A phenylalanine on a β-strand, surrounded by aliphatic side chains, marked the site where a nanobody was modelled against its target. That target was the Staphylococcus PTS system fructose-specific transporter subunit IIABC, of which the sequence here may be one domain. Both the structures and the changes in binding were computed by a model, and none was measured.

Target sequence: MRVTELLTKDTIAMDLMANDKNGVIDELVNQLDKAGKLSDVASFKEAIHNRESQSTTGIGEGIAIPHAKVAAVKSPAIAFGKSKAGVDYQSLDMQPAHLFFMIAAPRRWRPNTSRCFS

Starting nanobody: QVQLVEYGGGSVQAGGYLRLSCVASGSVDSILMSGWYRQAPGKERELVASITIYDVTNYADSVKGRFTISRDNAKNTVYLQMNSLKPEDTAVYYCAALVLSDDTRLYWGQGTQVTVSS

The predicted pose of the binder on its target:
Amino acid sequence: MRVTELLTKDTIAMDLMANDKNGVIDELVNQLDKAGKLSDVASFKEAIHNRESQSTTGIGEGIAIPHAKVAAVKSPAIAFGKSKAGVDYQSLDMQPAHLFFMIAAPRRWRPNTSRCFS
Amino acid sequence: QVQLVEYGGGSVQAGGYLRLSCVASGSVDSILMSGWYRQAPGKERELVASITIYDVTNYADSVKGRFTISRDNAKNTVYLQMNSLKPEDTAVYYCAALVLSDDTRLYWGQGTQVTVSS
Repeated sequence: MRVTELLTKDTIAMDLMANDKNGVIDELVNQLDKAGKLSDVASFKEAIHNRESQSTTGIGEGIAIPHAKVAAVKSPAIAFGKSKAGVDYQSLDMQPAHLFFMIAAPRRWRPNTSRCFS
Repeated sequence: QVQLVEYGGGSVQAGGYLRLSCVASGSVDSILMSGWYRQAPGKERELVASITIYDVTNYADSVKGRFTISRDNAKNTVYLQMNSLKPEDTAVYYCAALVLSDDTRLYWGQGTQVTVSS
């Protein structure tokens, strides 16, 4: 599966309004829900927070990649958002995150053709 | 995995221009975002410009109106047009790509020197 099949116009949040990590997560989760990608918004949001609590997905260089693979996701999708001011995402390099790619996948999603996760 | 090769660095007088290109190979269908970072001596590496697969661009304030990022999908190439160059733009410029995988991360080129003399 090509990344163009995952990141579509419906899942793009051009200018995030959030000022903090939880707000960014809320906006991106809402974008995925509006695009019809989630069967259980609360469950998916909880999965994102659980993943973040293990270690930040603020990988540095201004980028964060919140992600979860759970039954609450109907079909694999990516939401994109940007923050001009940047958000403290507790990133590994101690710098704000400005570009966010939220990666949502169903459980056991492992396509054998396009390589989105392998 | 992705390999990135930069071209177009060099020396130029203030007020001049340069065009950098970055050719990607490997798992190019998995690239979510491409960008240019720069690092001047004694400074942290900073994002200069980025572009997503839907041509959503982002620019550092210091280069807005002077630099333009673009891409040519047929050639797997990302460009940085740098106009009205200033001595402050002197740095090593790195091409970077965010690649979707089981271990989503940035891949980096080797860097190309840009020197702007007054």

Numbering runs sequentially along each chain, without an antibody scheme. The phenylalanine, target F101, initially met binder L32 and M33 from CDR1 and L98 from CDR3. CDR2 lay against target L7, I12 and F80, while the nanobody's framework gathered around target E61.

## Trial 1: positions 50 and 104

The substitutions S to G at position 50 and T to I at position 104 were together predicted to impair binding greatly. In CDR2, glycine gave up the serine's faint contact with target L99. In CDR3, I104 kept target I65 and reached I103, while binder L100 lost target I78 and I103. The larger side chain may have displaced L100, or glycine may have loosened CDR2.

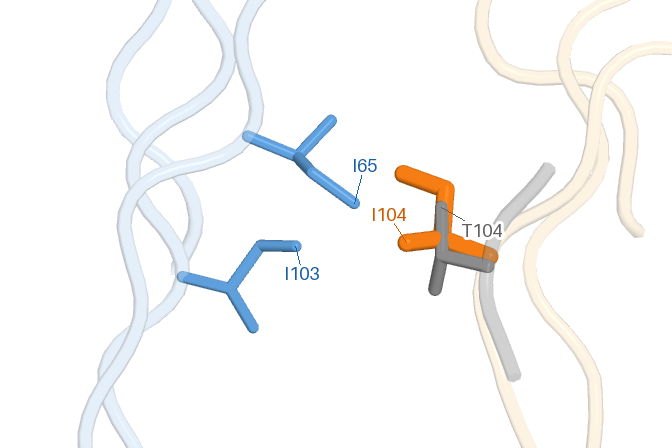
T to I at position 104, with the old side chain in gray, the new one in orange, and target I65 and I103 in blue. Throughout, dashed lines are the polar contacts of just the one model drawn; the discussion ignores those that don't recur across predictions.

## Trial 2: position 29

D to K at position 29, in CDR1, came out behind the starting design in the prediction. The aspartate had formed a salt bridge with target R2 and a backbone hydrogen bond with target V3. Lysine only grazed those residues, probably because its positive charge was repelled by the arginine.

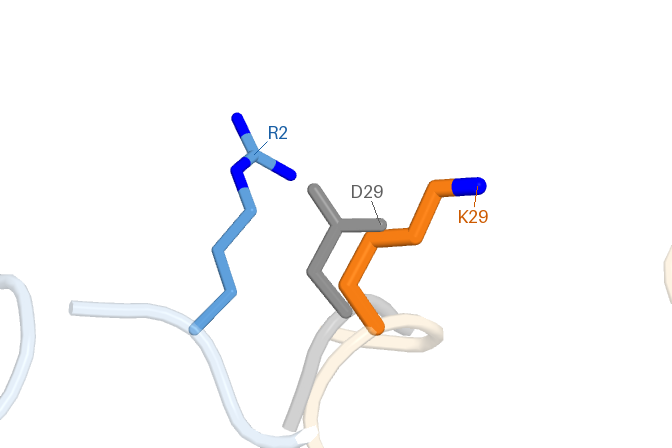
D to K at position 29, beside target R2.

## Trial 3: positions 98 and 105

Combining L to S at position 98 with R to S at position 105, both in CDR3, was predicted to weaken binding sharply. Binder L98 had rested on target F101, whereas R105 had no lasting partner. The variant could not be placed reliably, so its contacts were unknown. Putting a small polar group against the aromatic ring was a plausible cause, though neither substitution was tested alone.

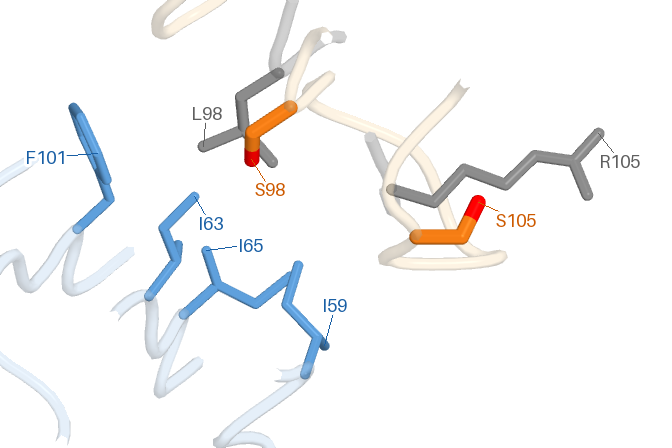
L to S at position 98 and R to S at position 105, with target I59, I63, I65 and F101.

## Trial 4: position 54

Y to H at position 54, in CDR2, was predicted to improve binding, and this variant became the running best. Like tyrosine, histidine hydrogen-bonded to the backbone of target L7 and lay against L7, T8 and I12. The smaller polar ring evidently did the same job, but the unchanged contacts did not explain the gain.

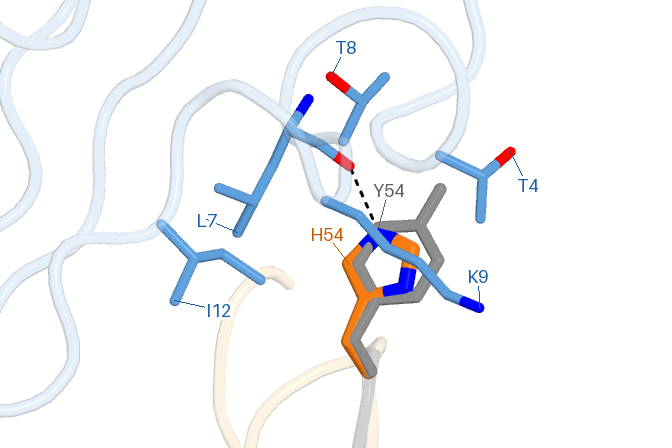
Y to H at position 54, among target T4, L7, T8, K9 and I12.

## Trial 5: positions 32 and 98

With L to V at position 32 and L to F at position 98, the design came out far behind the running best in the prediction. In CDR1, the shorter V32 kept target F101 but exchanged V3 and I78 for T4. In CDR3, F98 also kept target F101 and added I59, I63 and I65. Meanwhile, binder I53 lost target V3 and T4, and binder L100 lost target I78. Valine may have been too short, or the new ring may have pushed neighbouring loops out of place.

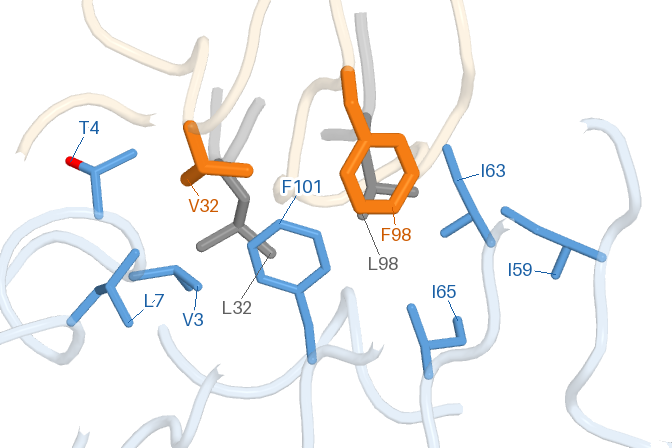
L to V at position 32 and L to F at position 98, with target residues including V3, T4, I63 and F101.

## Trial 6: positions 32 and 104

L to F at position 32 and T to Y at position 104 were jointly predicted to impair binding severely. Binder L32 had fitted among target V3, I78 and F101, and binder T104 had leaned on target I65. No dependable arrangement emerged for the variant. Either aromatic ring might have been too bulky for its space.

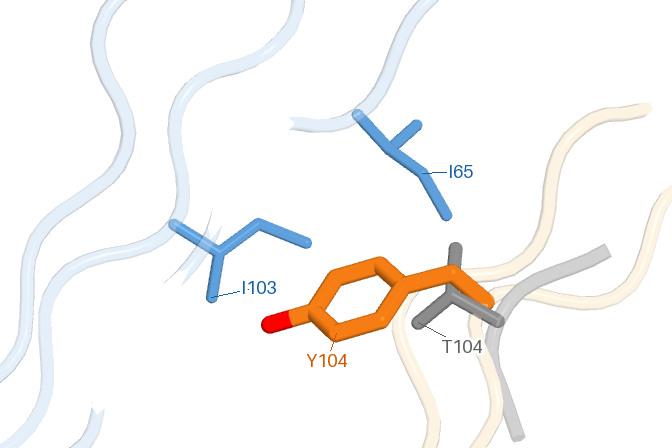
T to Y at position 104, overlaid on the earlier design's pose, near target I65 and I103.

## Trial 7: positions 100 and 106

Two CDR3 substitutions, L to G at position 100 and L to F at position 106, were predicted to weaken binding greatly. Binder L100 had covered target V3, I78 and P111, but glycine merely brushed V3. Binder F106 retained the leucine's partners, target E61 and I63. Lost hydrophobic packing and added flexibility at position 100 offered the likelier explanation, without clearing the phenylalanine.

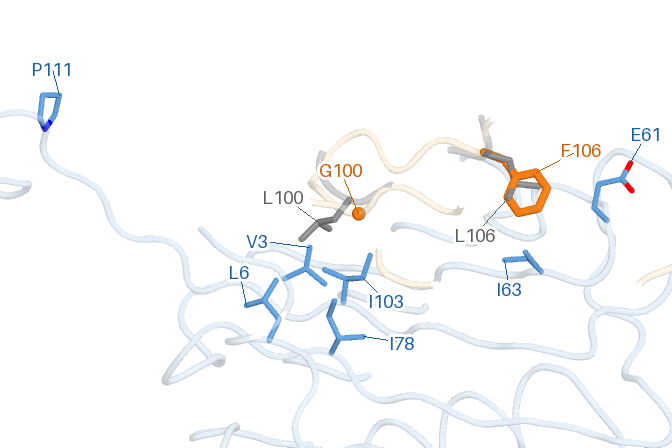
L to G at position 100 and L to F at position 106, with target residues including V3, E61, I63, I78 and P111.

## Trial 8: positions 56 and 106

The prediction put V to M at position 56, paired with L to N at position 106, far behind the running best. In CDR2, methionine stayed on target F80 but traded M14 for I12. In CDR3, asparagine scarcely reached target E61 and I63, which leucine had pressed against. The long methionine may have fitted less well than compact valine, or the short polar asparagine may have suited its surroundings poorly.

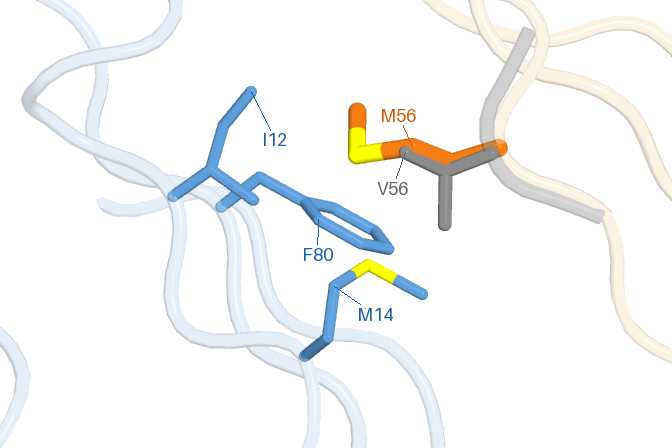
V to M at position 56, with target I12, M14 and F80.

## Trial 9: positions 30 and 100

S to Y at position 30, together with L to M at position 100, was predicted to impair binding. In CDR1, tyrosine made fuller contact with target V3 than serine had. In CDR3, methionine kept target I78 but moved from V3 and P111 to L6 and W109, and binder H54 lost target I12. Contacts were mostly redistributed, and they gave no clear reason for the decline.

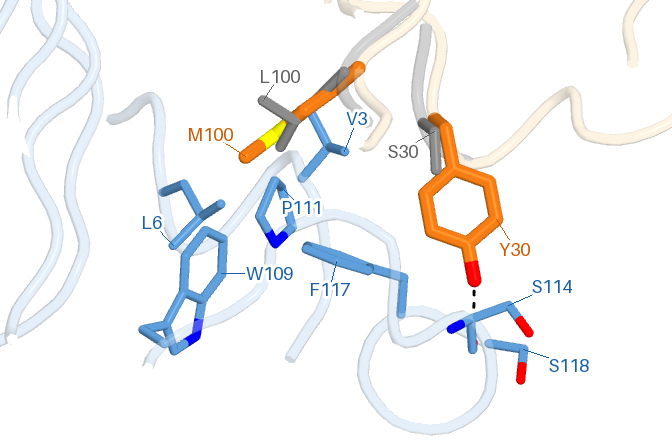
S to Y at position 30 and L to M at position 100, with target residues including V3, L6, W109 and P111.

## Trial 10: positions 32 and 54

A variant carrying L to E at position 32 and H to L at position 54 came out far behind in the prediction. Its placement was uncertain, leaving only the old contacts to reason from. Glutamate would have brought a charge among hydrophobic target V3, I78 and F101, where shedding water is costly. Leucine would have offered no side-chain hydrogen bond to the backbone of target L7, which binder H54 had engaged.

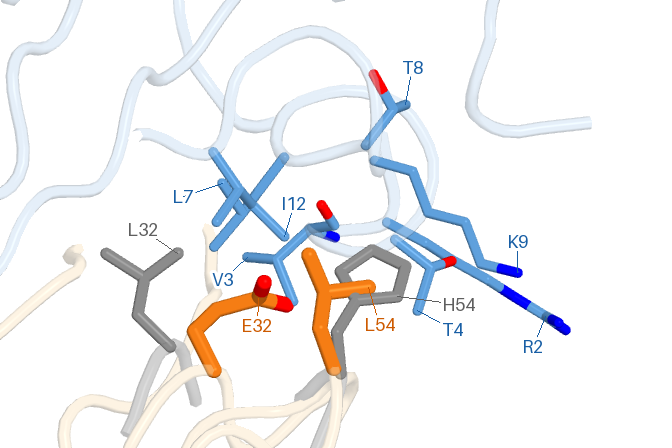
L to E at position 32 and H to L at position 54, overlaid on the earlier design's pose, with target residues including V3, L7 and T8.

## Trial 11: positions 52 and 53

T to I at position 52 and I to P at position 53, neighbours in CDR2, were predicted to strengthen binding. Both joined H54 in the running best. Threonine had touched only target F80, whereas isoleucine also reached I12 and F101. Proline preserved the contacts with target V3, T4 and L7.

The surroundings shifted too. Binder H54 gained packing and a hydrogen bond to the backbone at target T4, while giving up its packing on L7 and I12. Binder V56 left target F80, and framework L47 met target L99. Isoleucine probably suited this nonpolar patch better than a hydroxyl did, and proline may have stiffened the loop, but the gain could be assigned only to the pair.

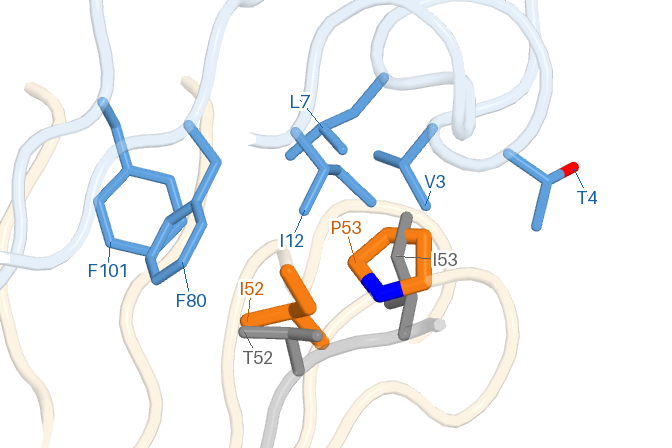
T to I at position 52 and I to P at position 53, with target V3, T4, L7, I12, F80 and F101.

## Trial 12: position 101

S to G at binder position 101 left predicted binding about the same and was not kept. The CDR3 serine had skimmed target P111, and glycine skimmed P111 and N112. There was apparently little interaction to lose.

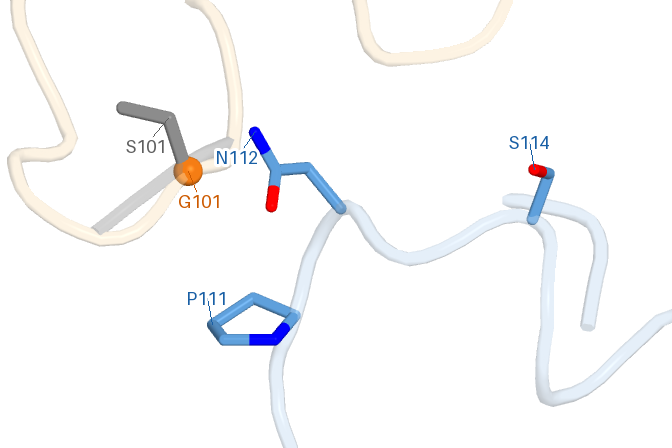
S to G at position 101, near target P111, N112 and S114.

## Trial 13: position 102

D to T at position 102, in CDR3, came out roughly level in the prediction, so the running best stood. Aspartate had lightly touched target P111. Threonine hydrogen-bonded through its backbone to target S118, and binder L100 regained target I78. Bonds to the possibly mobile end of the target chain may have been worth little.

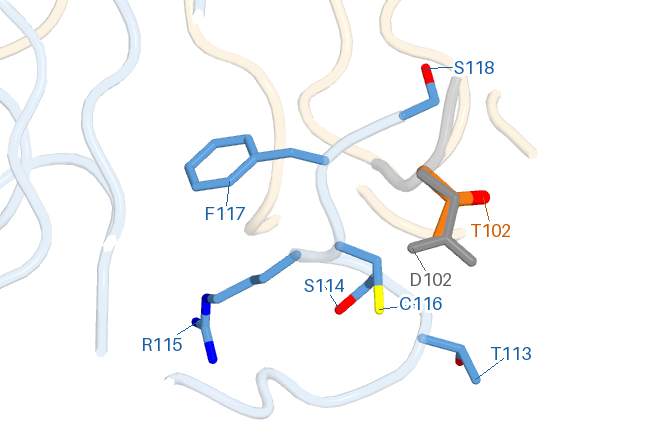
D to T at position 102, beside target T113 through S118.

## Trial 14: position 106

Predicted binding hardly changed with L to Q at position 106, and leucine was retained. Glutamine made only glancing contact with the leucine's partners, target E61 and I63, while binder M33 picked up target L99 and binder L100 picked up target I78. Either those gains compensated or close packing here was dispensable. This raised suspicion of the methionine in trial 8, although asparagine is shorter than glutamine and the background differed.

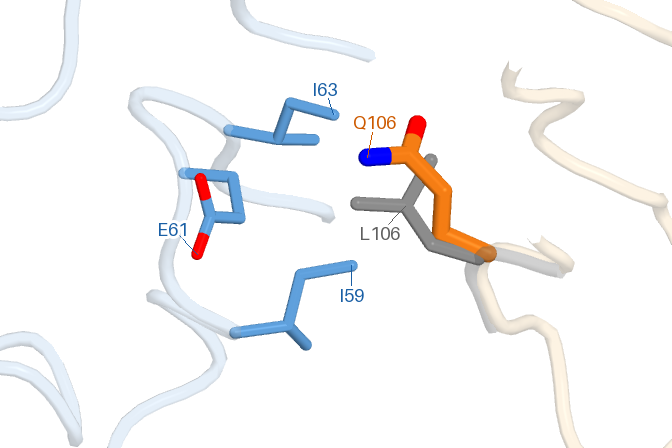
L to Q at position 106, with target I59, E61 and I63.

## Trial 15: positions 52 and 103

I to M at position 52 with D to N at position 103 was predicted neither to strengthen nor to weaken binding appreciably, and the pair was not carried forward. Methionine held target F80 and F101 but missed I12. Binder M33 lost target I63, and binder H54 lost target T8. Neither residue at CDR3 position 103 engaged the target steadily. Keeping a hydrophobic side chain on the phenylalanines may have been enough.

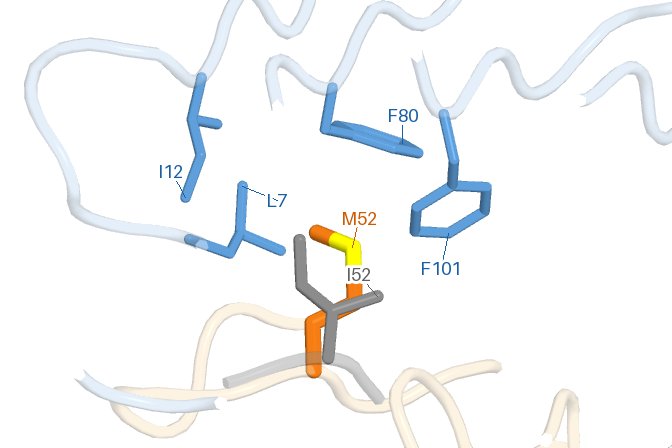
I to M at position 52, with target L7, I12, F80 and F101.

## Trial 16: position 98

L to I at position 98 came out about even with the running best in the prediction and was not adopted. Isoleucine kept target F101 and added I63, which binder M33 lost in turn. An aliphatic side chain of the same size seemed to preserve the overall fit.

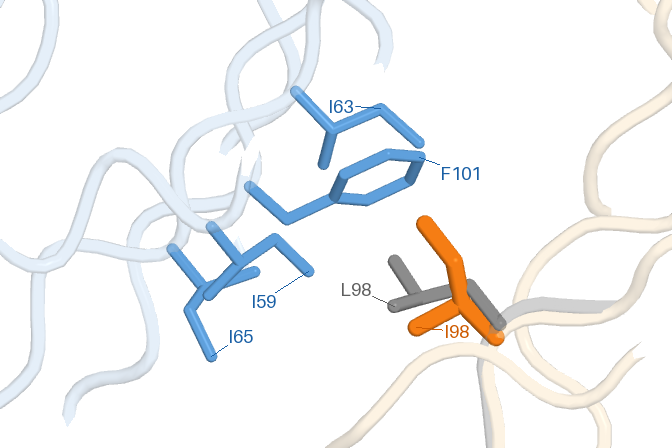
L to I at position 98, with target I59, I63, I65 and F101.

## The final design

The overall best came from trial 11 and carried T to I at position 52, I to P at position 53 and Y to H at position 54. It came out far ahead of the start in the prediction, with a confidently modelled interface.

Final sequence: QVQLVEYGGGSVQAGGYLRLSCVASGSVDSILMSGWYRQAPGKERELVASIIPHDVTNYADSVKGRFTISRDNAKNTVYLQMNSLKPEDTAVYYCAALVLSDDTRLYWGQGTQVTVSS

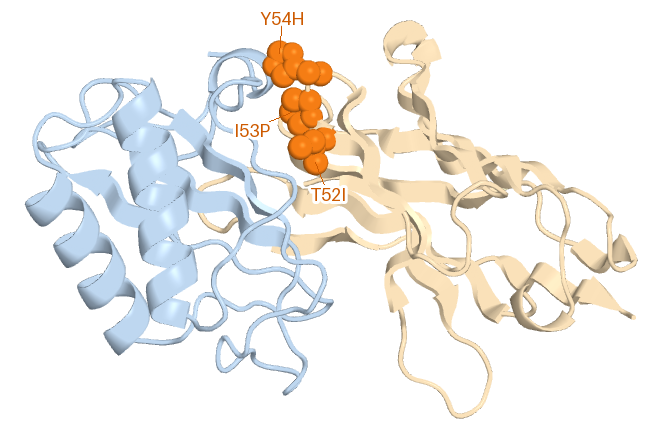
The whole final complex, with the target in pale blue, the binder in pale orange and the side chains that differ from the start as orange spheres.

## What the predictions favored

The predictions favored well-fitted aliphatic side chains around target F101 and F80: leucine at binder position 32, leucine or isoleucine at 98, and isoleucine or methionine at 52, alongside the untested M33. In CDR2, they preferred proline at 53, introduced with I52, and histidine at 54, hydrogen-bonded to the backbone of target T4 and L7. Binder V56, L100 and T104 extended the packing. Framework Y37, R45 and W108 held target E61 but were never varied, while binder positions 101, 102, 103 and 106 tolerated some change.

The predictions disfavored lysine at binder position 29, near target R2, even though the aspartate's salt bridge was absent from the final interface. Less certainly, because the substitutions came in pairs, they argued against charge or a change of size at 32, a small polar or aromatic residue at 98, glycine at 100 and extra bulk at 104. Additional contacts alone did not reliably improve predicted binding.